# Nanobody variants against a DUF3501 domain-containing protein

The target was a DUF3501 domain-containing protein from Pseudomonadota.

Target sequence: MPKDRRSITRDDIMDLADYELIRKDKRQESILAKKYSRLAIGPHAMITFESWDSMWLQIQEMLRIEKGGDEQLADELAAYNPMVPNGSELTATLMFEIENPERRDAFLRTIGGVESHIFLTIGNVRIAARPEQDVERTSASGKASAVHFLHFAMDDAALAAWHDAGNVAMVQITHPAYGHAALIGPETRNYLTRACL

Starting nanobody: QVQLVESGGGLVQAGGSLRLSCAASGRTFRLVSMAWFRRAPGKEREFVAAIRMIGGSTYYTDSVKGRFTISRDHAKNTVSLQMNSLRPEDTAVYYCAALSLLGYFKEDEVSWGQGTRVTVSA

Co-folded model of the target and the binder:
């Protein structure tokens, strides 16, 4: 990952008129990238690995709709830059996708503390997810959030394990009420190496 | 998919107040922002105000700053627009909008309500 693609700056943001010209193509690129950046983890959880491109697109779409000018731009950069991978991490949005609100509420009450039960495993290396700071994860009532912003920090040993194609990579949730794993296949692994590391 | 239902529109004299409400349902767990737009007769839809679901930041178009306040109720997935010191030029159909995290959607990430009419008489 080039060092200049480890954060998004004001210079990376297109004027709205210029963005409109390429918007359709950029949204299509994002849809195609999601083929490799998303994993289902059991019946209710979907994890999406984030990248410079996904956070850039999010910022551009927010500015396009809300037209809040320079003040909004500063807020968008501050909100989304933490989720841009820094070259030695994977970042992800984990969602518990249950459409019926009553069923979703009931389920989320059974998985309180789930944020401390999420792991990236690469061969013998196990990386605990670190939830994004300043975001509430499980409420005082014990109800888990439906959305989690996660960091999987990778030290030199983890990066070496990741680059060894002989190691099996997976994401695991090990909560007593929700135990599931998803393999990270070679196409997704190649994509994440290129886009995030 | 997020469904949005607006309420609170009506007829009011200049200088008066109205409170609009918007209730969101469906896939609300992906929402990053909720906003109000308006369309006056013969004009394009324009941004009015927005509130961010995380952090609570608010944004306003210049013509409503100091007069309008956007707020939210997390427990009810409801966003409100308190409109004070109303002027005849505020007359429009007001639309609620919900912006989601970009995902695998092939359609726009913005969901729109059907609108509620606000008429401000001189």
């Amino acid at each position: 990952m080039p060092k200049d693609r480890r954060s998004i700056t004001r210079d990376d943001i297109m004027d709205l008129a210029d963005y409109e010209l390429i918007r359709k193509d950029k949204r299509q690129e994002s849809i195609l990238a999601k083929k490799y950046s998303r994993l289902a983890i059991g019946p209710h959880a979907m994890i999406t690995f984030e990248s410079w491109d996904s956070m850039w697109l999010q910022i551009q779409e927010m500015l396009r709709i809300e037209k809040g000018g320079d003040e909004q731009l500063a807020d968008e950069l501050a909100a989304y830059n933490p989720m841009v991978p820094n070259g030695s991490e994977l970042t992800a949005t984990l969602m518990f996708e249950i459409e019926n609100p009553e069923r979703r509420d009931a389920f989320l009450r059974t998985i309180g503390g789930v944020e401390s039960h999420i792991f990236l495993t690469i061969g013998n290396v196990r990386i605990a997810a670190r939830p994004e700071q300043d975001v509430e994860r499980t409420s005082a009532s014990g109800k888990a959030s439906a959305v989690h912003f996660l960091h999987f920090a990778m030290d030199d040993a983890a990066l070496a394990a990741w680059h060894d194609a002989g190691n099996v990579a997976m994401v695991q949730i090990t909560h007593p009420a929700y135990g599931h794993a998803a393999l990270i296949g070679p196409e997704t692994r190649n994509y994440l190496t290129r886009a995030c590391l | 998919q997020v469904q949005l239902v607006e309420s609170g529109g009506g007829l009011v004299q200049a200088g008066g107040s109205l409170r609009l409400s918007c209730a969101a349902s469906g896939r609300t767990f992906r929402l990053v922002s909720m906003a109000w737009f308006r369309r006056a007769p013969g004009k394009e839809r324009e941004f009015v105000a927005a509130i961010r679901m995380i952090g609570g930041s608010t944004y306003y178009t210049d013509s409503v700053k100091g007069r309008f306040t956007i707020s939210r109720d997390h427990a009810k997935n409801t966003v409100s627009l308190q409109m004070n010191s109303l002027r005849p030029e505020d007359t429009a159909v007001y639309y609620c909008a919900a912006l989601s995290l970009l995902g695998y959607f092939k359609e726009d990430e913005v969901s729109w309500g059907q609108g509620t009419r606000v008429t401000v008489s001189a």

None of these nanobodies was made or assayed, and all structures and outcomes are computed predictions.

## The CDR3 and CDR1 loops

In round 1, Leu99Gly + Leu102Pro was far inferior by the score to the starting design, the first baseline. In CDR3, Leu99 had rested against target Met62 and Ile65, while Leu102 had lain along target Leu57, Gln58 and Glu61, its backbone hydrogen-bonded to Gln58. The variant could not be placed reliably. Glycine removes a nonpolar side chain and proline restricts the backbone, so either might have spoiled the fit to this helix.

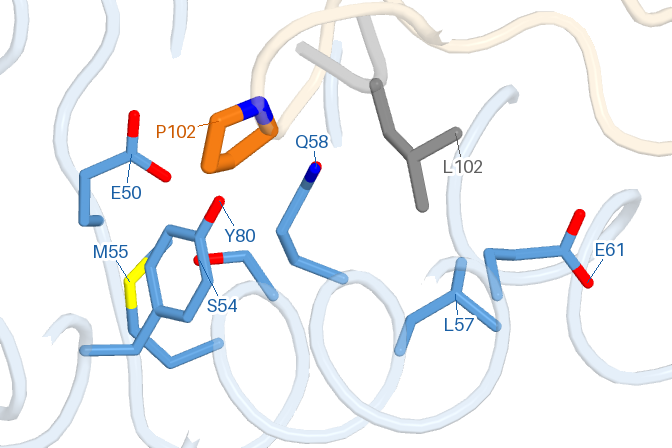
Leu102Pro is overlaid on the earlier pose near target Leu57, Gln58 and Glu61, with the old side chain gray, the new one orange and target residues blue. In every panel, a dashed line is a polar contact in that particular model; the description keeps to bonds found in a majority of the models.

Round 2 tried Phe29Gln + Leu102Thr + Asp108Tyr, which also scored as far inferior. Phe29 in CDR1 had covered target Met95, Glu97, Arg104 and Ala146, whereas binder Asp108 had only grazed target Arg27. No dependable pose emerged. Trading an aromatic ring for a polar amide was a plausible cost, but it could not be separated from the two CDR3 changes.

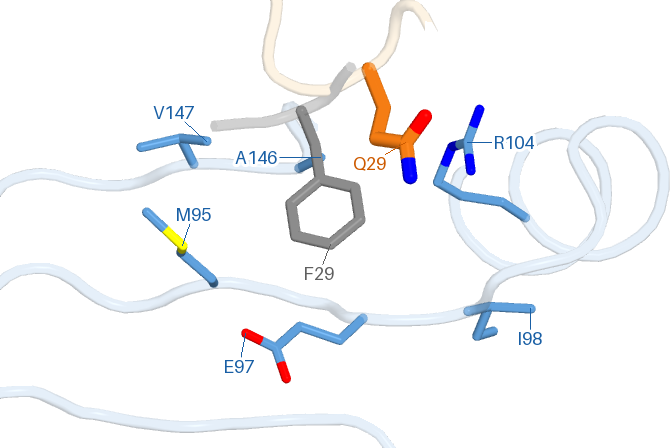
Phe29Gln is shown beside target Met95, Glu97, Arg104 and Ala146.

Leu101Trp + Phe105Ser + Lys106Asp, in round 3, was superior by the score and became the baseline. Binder Leu101 had contacted only target Met95, but tryptophan also reached Gln58, Tyr80, Thr93 and Phe149. Binder Ser105 and Asp106 merely brushed the target, and the old lysine's contact with target Ile31 faded. The broad indole may have helped by spanning helix and strand residues, although it was never introduced alone.

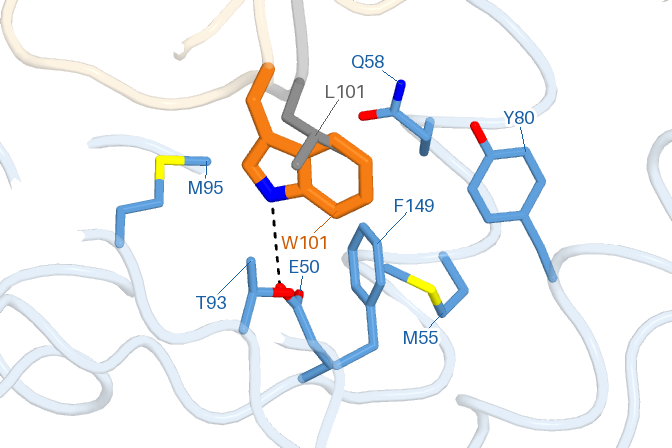
Leu101Trp appears among target Gln58, Tyr80, Thr93, Met95 and Phe149.

The score rated round 4, Tyr104Ile + Glu109Lys, inferior to this new baseline. Isoleucine kept the tyrosine's contact with target Arg38 but lost its packing and hydrogen bond with target Glu97. Binder Glu109 had formed a salt bridge with target Arg27, while lysine found no steady partner. Losing either polar interaction could have accounted for the decline.

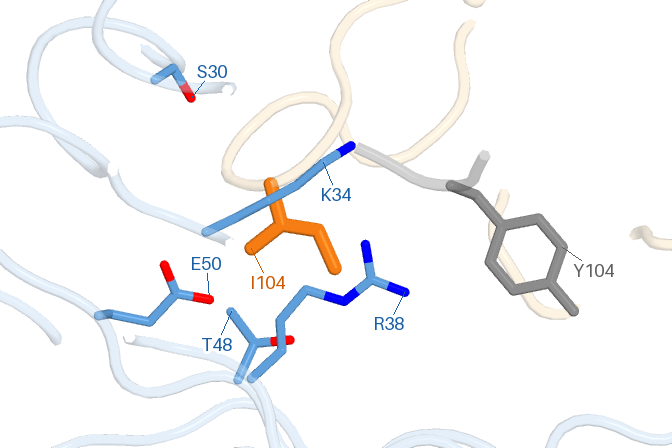
Tyr104Ile is drawn near target Lys34, Arg38 and Thr48, with the old binder overlaid on the new pose.

## Around the target's helices

Round 5 brought Arg52Leu + Glu107Asp, which was level with the baseline by the score and was not kept. Arg52 in CDR2 had leaned on target Met62 and formed salt bridges with Glu66 and Glu76, all of which leucine only skimmed. Binder position 107 lost its backbone hydrogen bond to target Arg27. New contacts elsewhere, including binder Phe29 with target Met95, may have compensated. The two salt bridges were apparently dispensable in this setting.

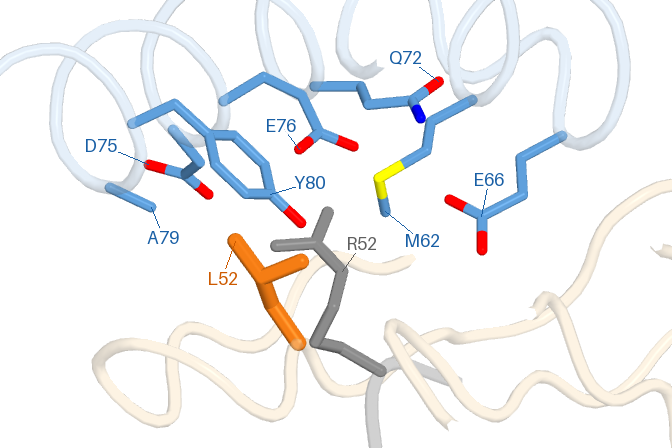
Arg52Leu is shown facing target Met62, Glu66 and Glu76.

In round 6, Leu31Ile + Glu109Phe proved superior by the score and was carried forward. Binder position 31 had no steady contact before or after. Glu109 had paired with target Arg27 but also sat near the like charge of target Glu61. Phenylalanine instead lay against target Glu61, Met62 and Ile65. Relieving repulsion and covering nonpolar helix surface probably outweighed the lost salt bridge.

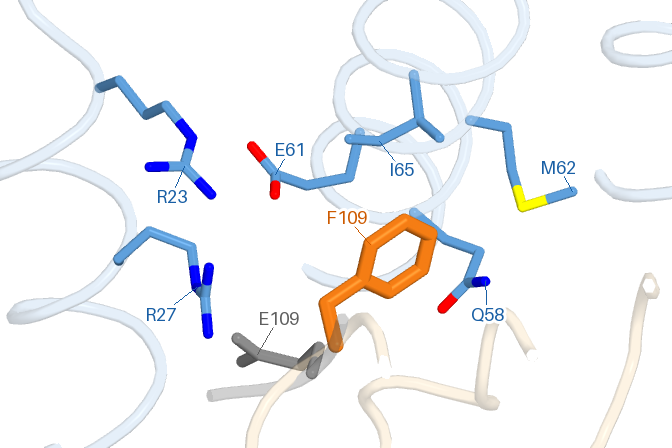
Glu109Phe is pictured with target Arg27, Glu61, Met62 and Ile65.

Arg52Lys + Ser100Asn + Leu102Lys scored as inferior in round 7. Lys52 preserved both salt bridges but no longer rested on target Met62. Binder positions 100 and 102 each lost a backbone hydrogen bond to target Gln58, and Lys102 packed against only Leu57 of the leucine's three target partners. Binder Phe109 also lost target Met62 and Ile65. Together these changes suggested a looser fit along the helix.

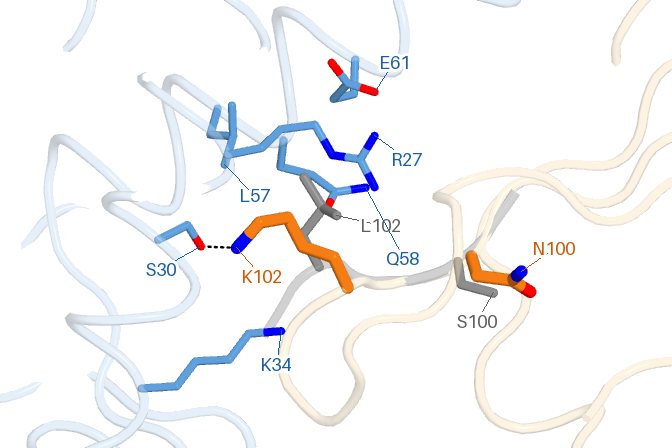
Leu102Lys and Ser100Asn appear near target Lys34, Leu57, Gln58 and Glu61.

Round 8, Gly26Phe + Gly103Arg, was far inferior by the score. Both glycines had made only glancing contact, Gly26 with target Glu99 and Arg104, and Gly103 with target Lys34, Arg38 and Thr48. Without a trustworthy pose, the cause remained uncertain. Bulky side chains may have distorted the loops, and the arginine would have brought positive charge toward two basic target residues.

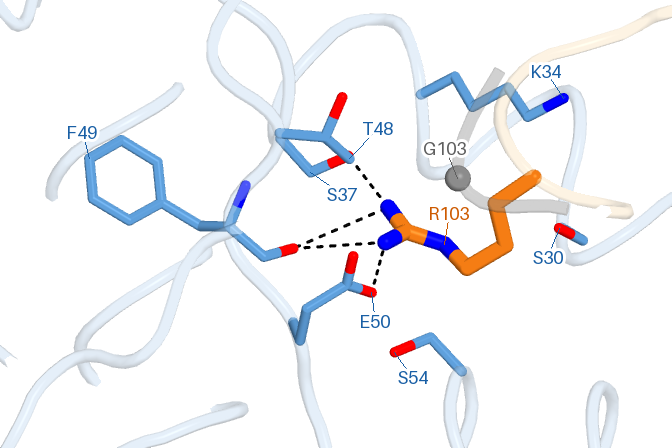
Gly103Arg is drawn with target Lys34, Thr48 and Glu50.

With Arg30Ser + Phe109His, round 9 was superior by the score and supplied the next baseline. Binder position 30 only grazed target Met95 in either form. Histidine gave up target Met62 and Ile65, but hydrogen-bonded to target Arg23 and Glu61 while lying against Arg27 and Glu61. A ring with polar nitrogens seemed well suited to this charged patch. Binder Phe29 also gained target Ile98 and Glu99, so the CDR1 substitution may have contributed.

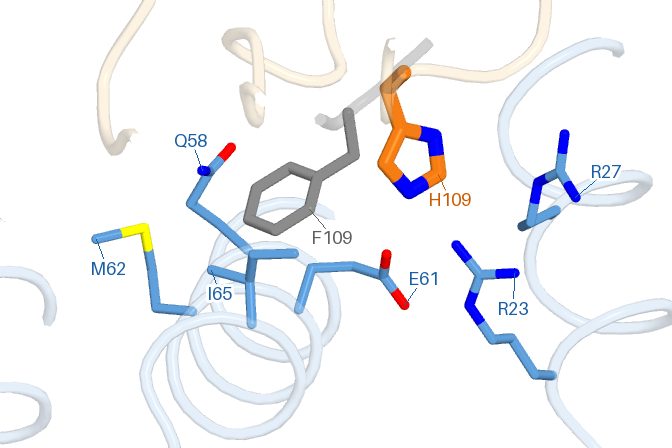
Phe109His is shown among target Arg23, Arg27, Glu61 and Ile65.

## Along the target's strands

Round 10 combined Phe29Asp + Asp108Glu + His109Phe, and the score placed it as far inferior. Phe29 had spread across target Met95, Glu97, Ile98, Glu99 and Arg104, whereas aspartate made just a salt bridge with Arg104 and a contact with Ala146. Asp108 had by then formed salt bridges with target Arg23 and Arg27, and the longer glutamate held neither despite its identical charge. Phe109 lacked the histidine's hydrogen bonds. One new salt bridge apparently could not offset losses at three sites.

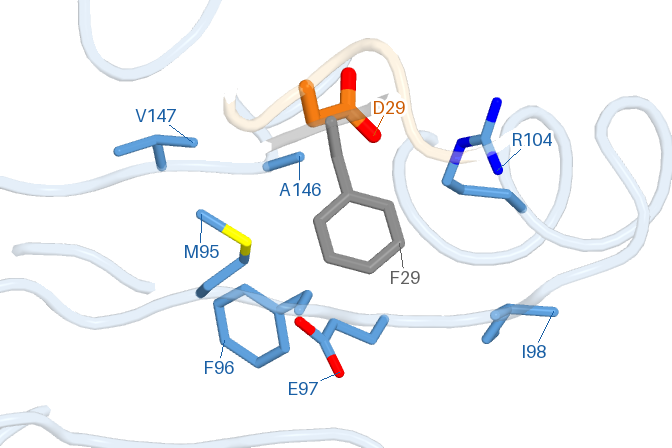
Phe29Asp is pictured beside target Met95, Glu97, Arg104 and Ala146.

In round 11, Gly103His + Asp106Ala was inferior by the score. Histidine kept the backbone hydrogen bond to target Arg38, added packing against Thr48 and Thr93, and hydrogen-bonded to Glu50. Alanine, however, removed the salt bridge from binder Asp106 to target Arg38. Binder Tyr104 also lost its hydrogen bonds to target Thr48, as did binder Leu102 its bond to target Gln58. The histidine's gains seemed to be worth less than what its neighbours surrendered.

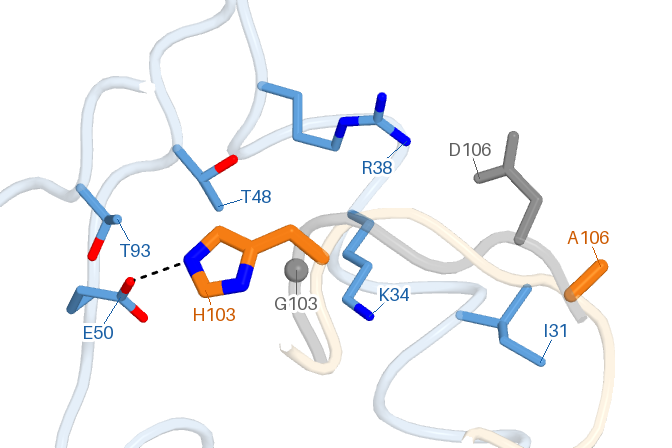
Gly103His and Asp106Ala are shown with target Ile31, Arg38, Thr48 and Glu50.

Trp101Leu + Leu102Gly, in round 12, scored about even with the baseline, which was retained. Leu101 held target Gln58, Met95 and Phe149, losing only Tyr80. Gly102 kept the backbone hydrogen bond to target Gln58 without the leucine's packing. Binder Tyr104 lost several hydrogen bonds, while binder Gly103 and Glu107 gained backbone bonds to target Lys34 and Arg27, respectively. Neither large side chain appeared essential here, which cautioned against blaming rounds 1 and 2 simply on lost Leu102 packing.

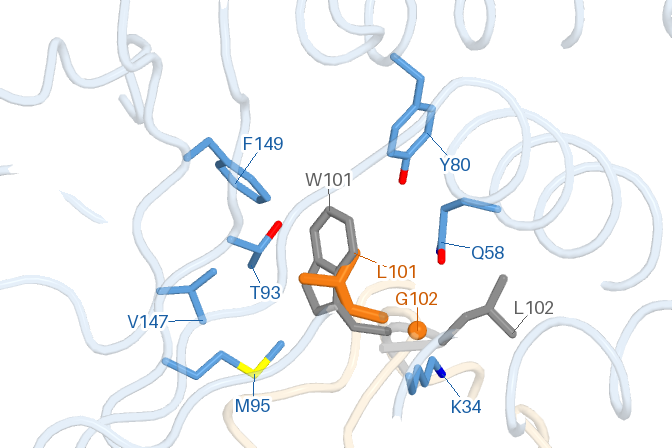
Trp101Leu and Leu102Gly appear among target Gln58, Tyr80, Met95 and Phe149.

## Target Glu66 and the Arg23–Arg27 patch

By the score, round 13's Ala35Pro + Leu99Glu + Val110Leu was far inferior. Leu99 had rested on target Glu61, Met62 and Ile65. Glutamate still reached the latter two, but put a negative charge on nonpolar surface and close to target Glu66. Binder Leu110 gained a firmer contact with target Ile65, while Pro35 hardly met the target. Charge repulsion was a likely cost, and proline may also have disturbed the nanobody's own strand.

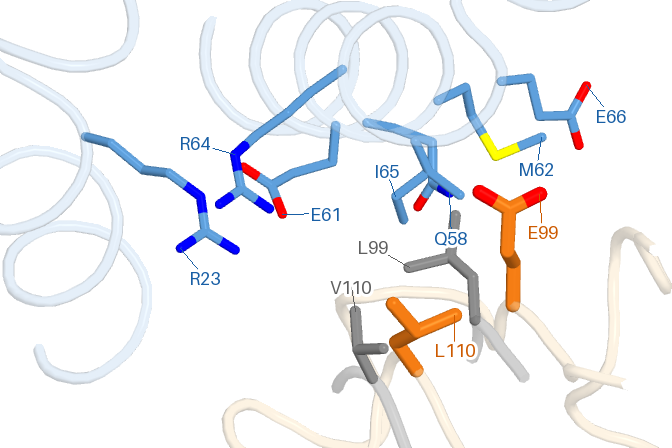
Leu99Glu and Val110Leu are drawn against target Glu61, Met62, Ile65 and Glu66.

Round 14 paired Ser33Asp + His109Ala and came out far inferior by the score. Binder Ser33 had hydrogen-bonded to target Glu66, and His109 had linked target Arg23 and Glu61. The variant had no reliable placement. Aspartate would presumably have repelled Glu66, and alanine could have supplied neither the histidine's ring nor its side-chain hydrogen bonds.

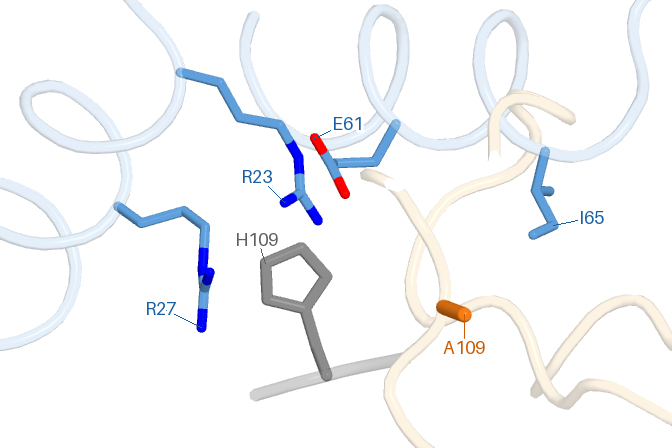
His109Ala is overlaid on the earlier pose beside target Arg23, Arg27, Glu61 and Ile65.

In round 15, Ser33Tyr + Tyr104Lys + Asp108Asn likewise scored as far inferior. Tyr104 had lain across target Met46, Thr48, Thr93, Met95 and Glu97, with hydrogen bonds to the strand backbones and the Thr48 side chain. No convincing pose was found, so the causes could only be inferred. Lysine lacked the ring and hydroxyl, asparagine lacked the charge that had paired with target Arg23 and Arg27, and tyrosine at binder position 33 may have crowded target Glu66.

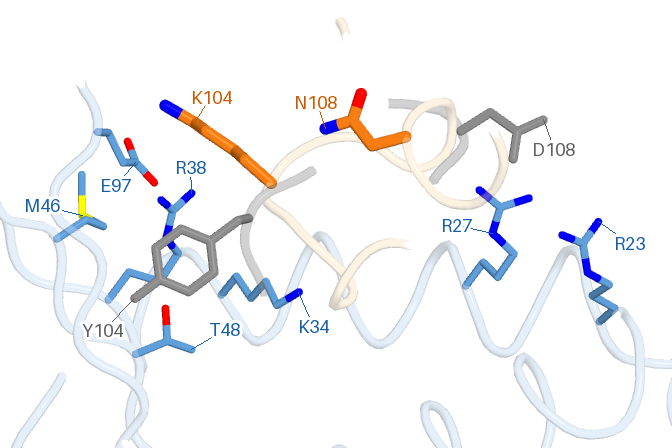
Tyr104Lys and Asp108Asn are shown with target Arg23, Arg27, Met46, Thr48 and Glu97.

## The whole interface

The round 9 design ranked highest and was far superior to the start by the score. It carried Arg30Ser + Leu31Ile + Leu101Trp + Phe105Ser + Lys106Asp + Glu109His, and its interface was predicted with confidence.

Final nanobody: QVQLVESGGGLVQAGGSLRLSCAASGRTFSIVSMAWFRRAPGKEREFVAAIRMIGGSTYYTDSVKGRFTISRDHAKNTVSLQMNSLRPEDTAVYYCAALSWLGYSDEDHVSWGQGTRVTVSA

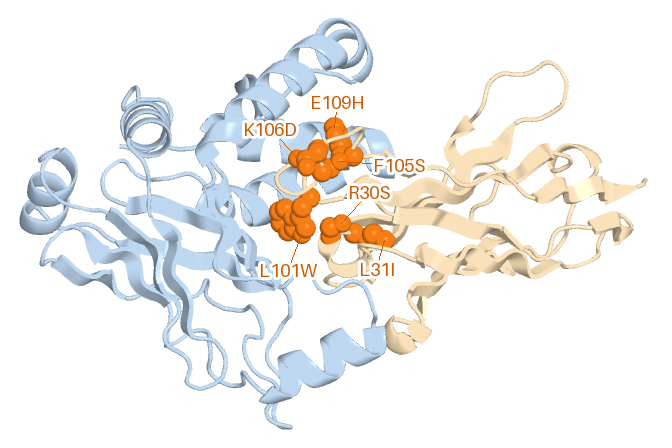
The final complex is shown with the target pale blue, the binder pale orange and the side chains that differ from the start as orange spheres.

Because substitutions always came in groups, the preferences of single positions remained inferences. On the target's strands and adjoining loop, the predictions favored aromatic binder residues, Phe29 and Tyr104, with a nonpolar side chain at 101, where leucine could also serve. Along the helix bearing target Met62 and Ile65, they favored nonpolar Leu99, a backbone hydrogen bond from position 102, and a small hydrogen-bond donor, Ser33, facing target Glu66. At the charged patches they favored binder Asp106 opposite target Arg38, Asp108 opposite target Arg23 and Arg27, and the polar ring of His109 between target Arg23 and Glu61.

The predictions tolerated a variant without the Arg52 salt bridges. They disfavored variants that placed acids at binder positions 33 or 99, removed the rings at 29 or 104, introduced proline at 35 or 102, or replaced Gly103 with a bulky residue.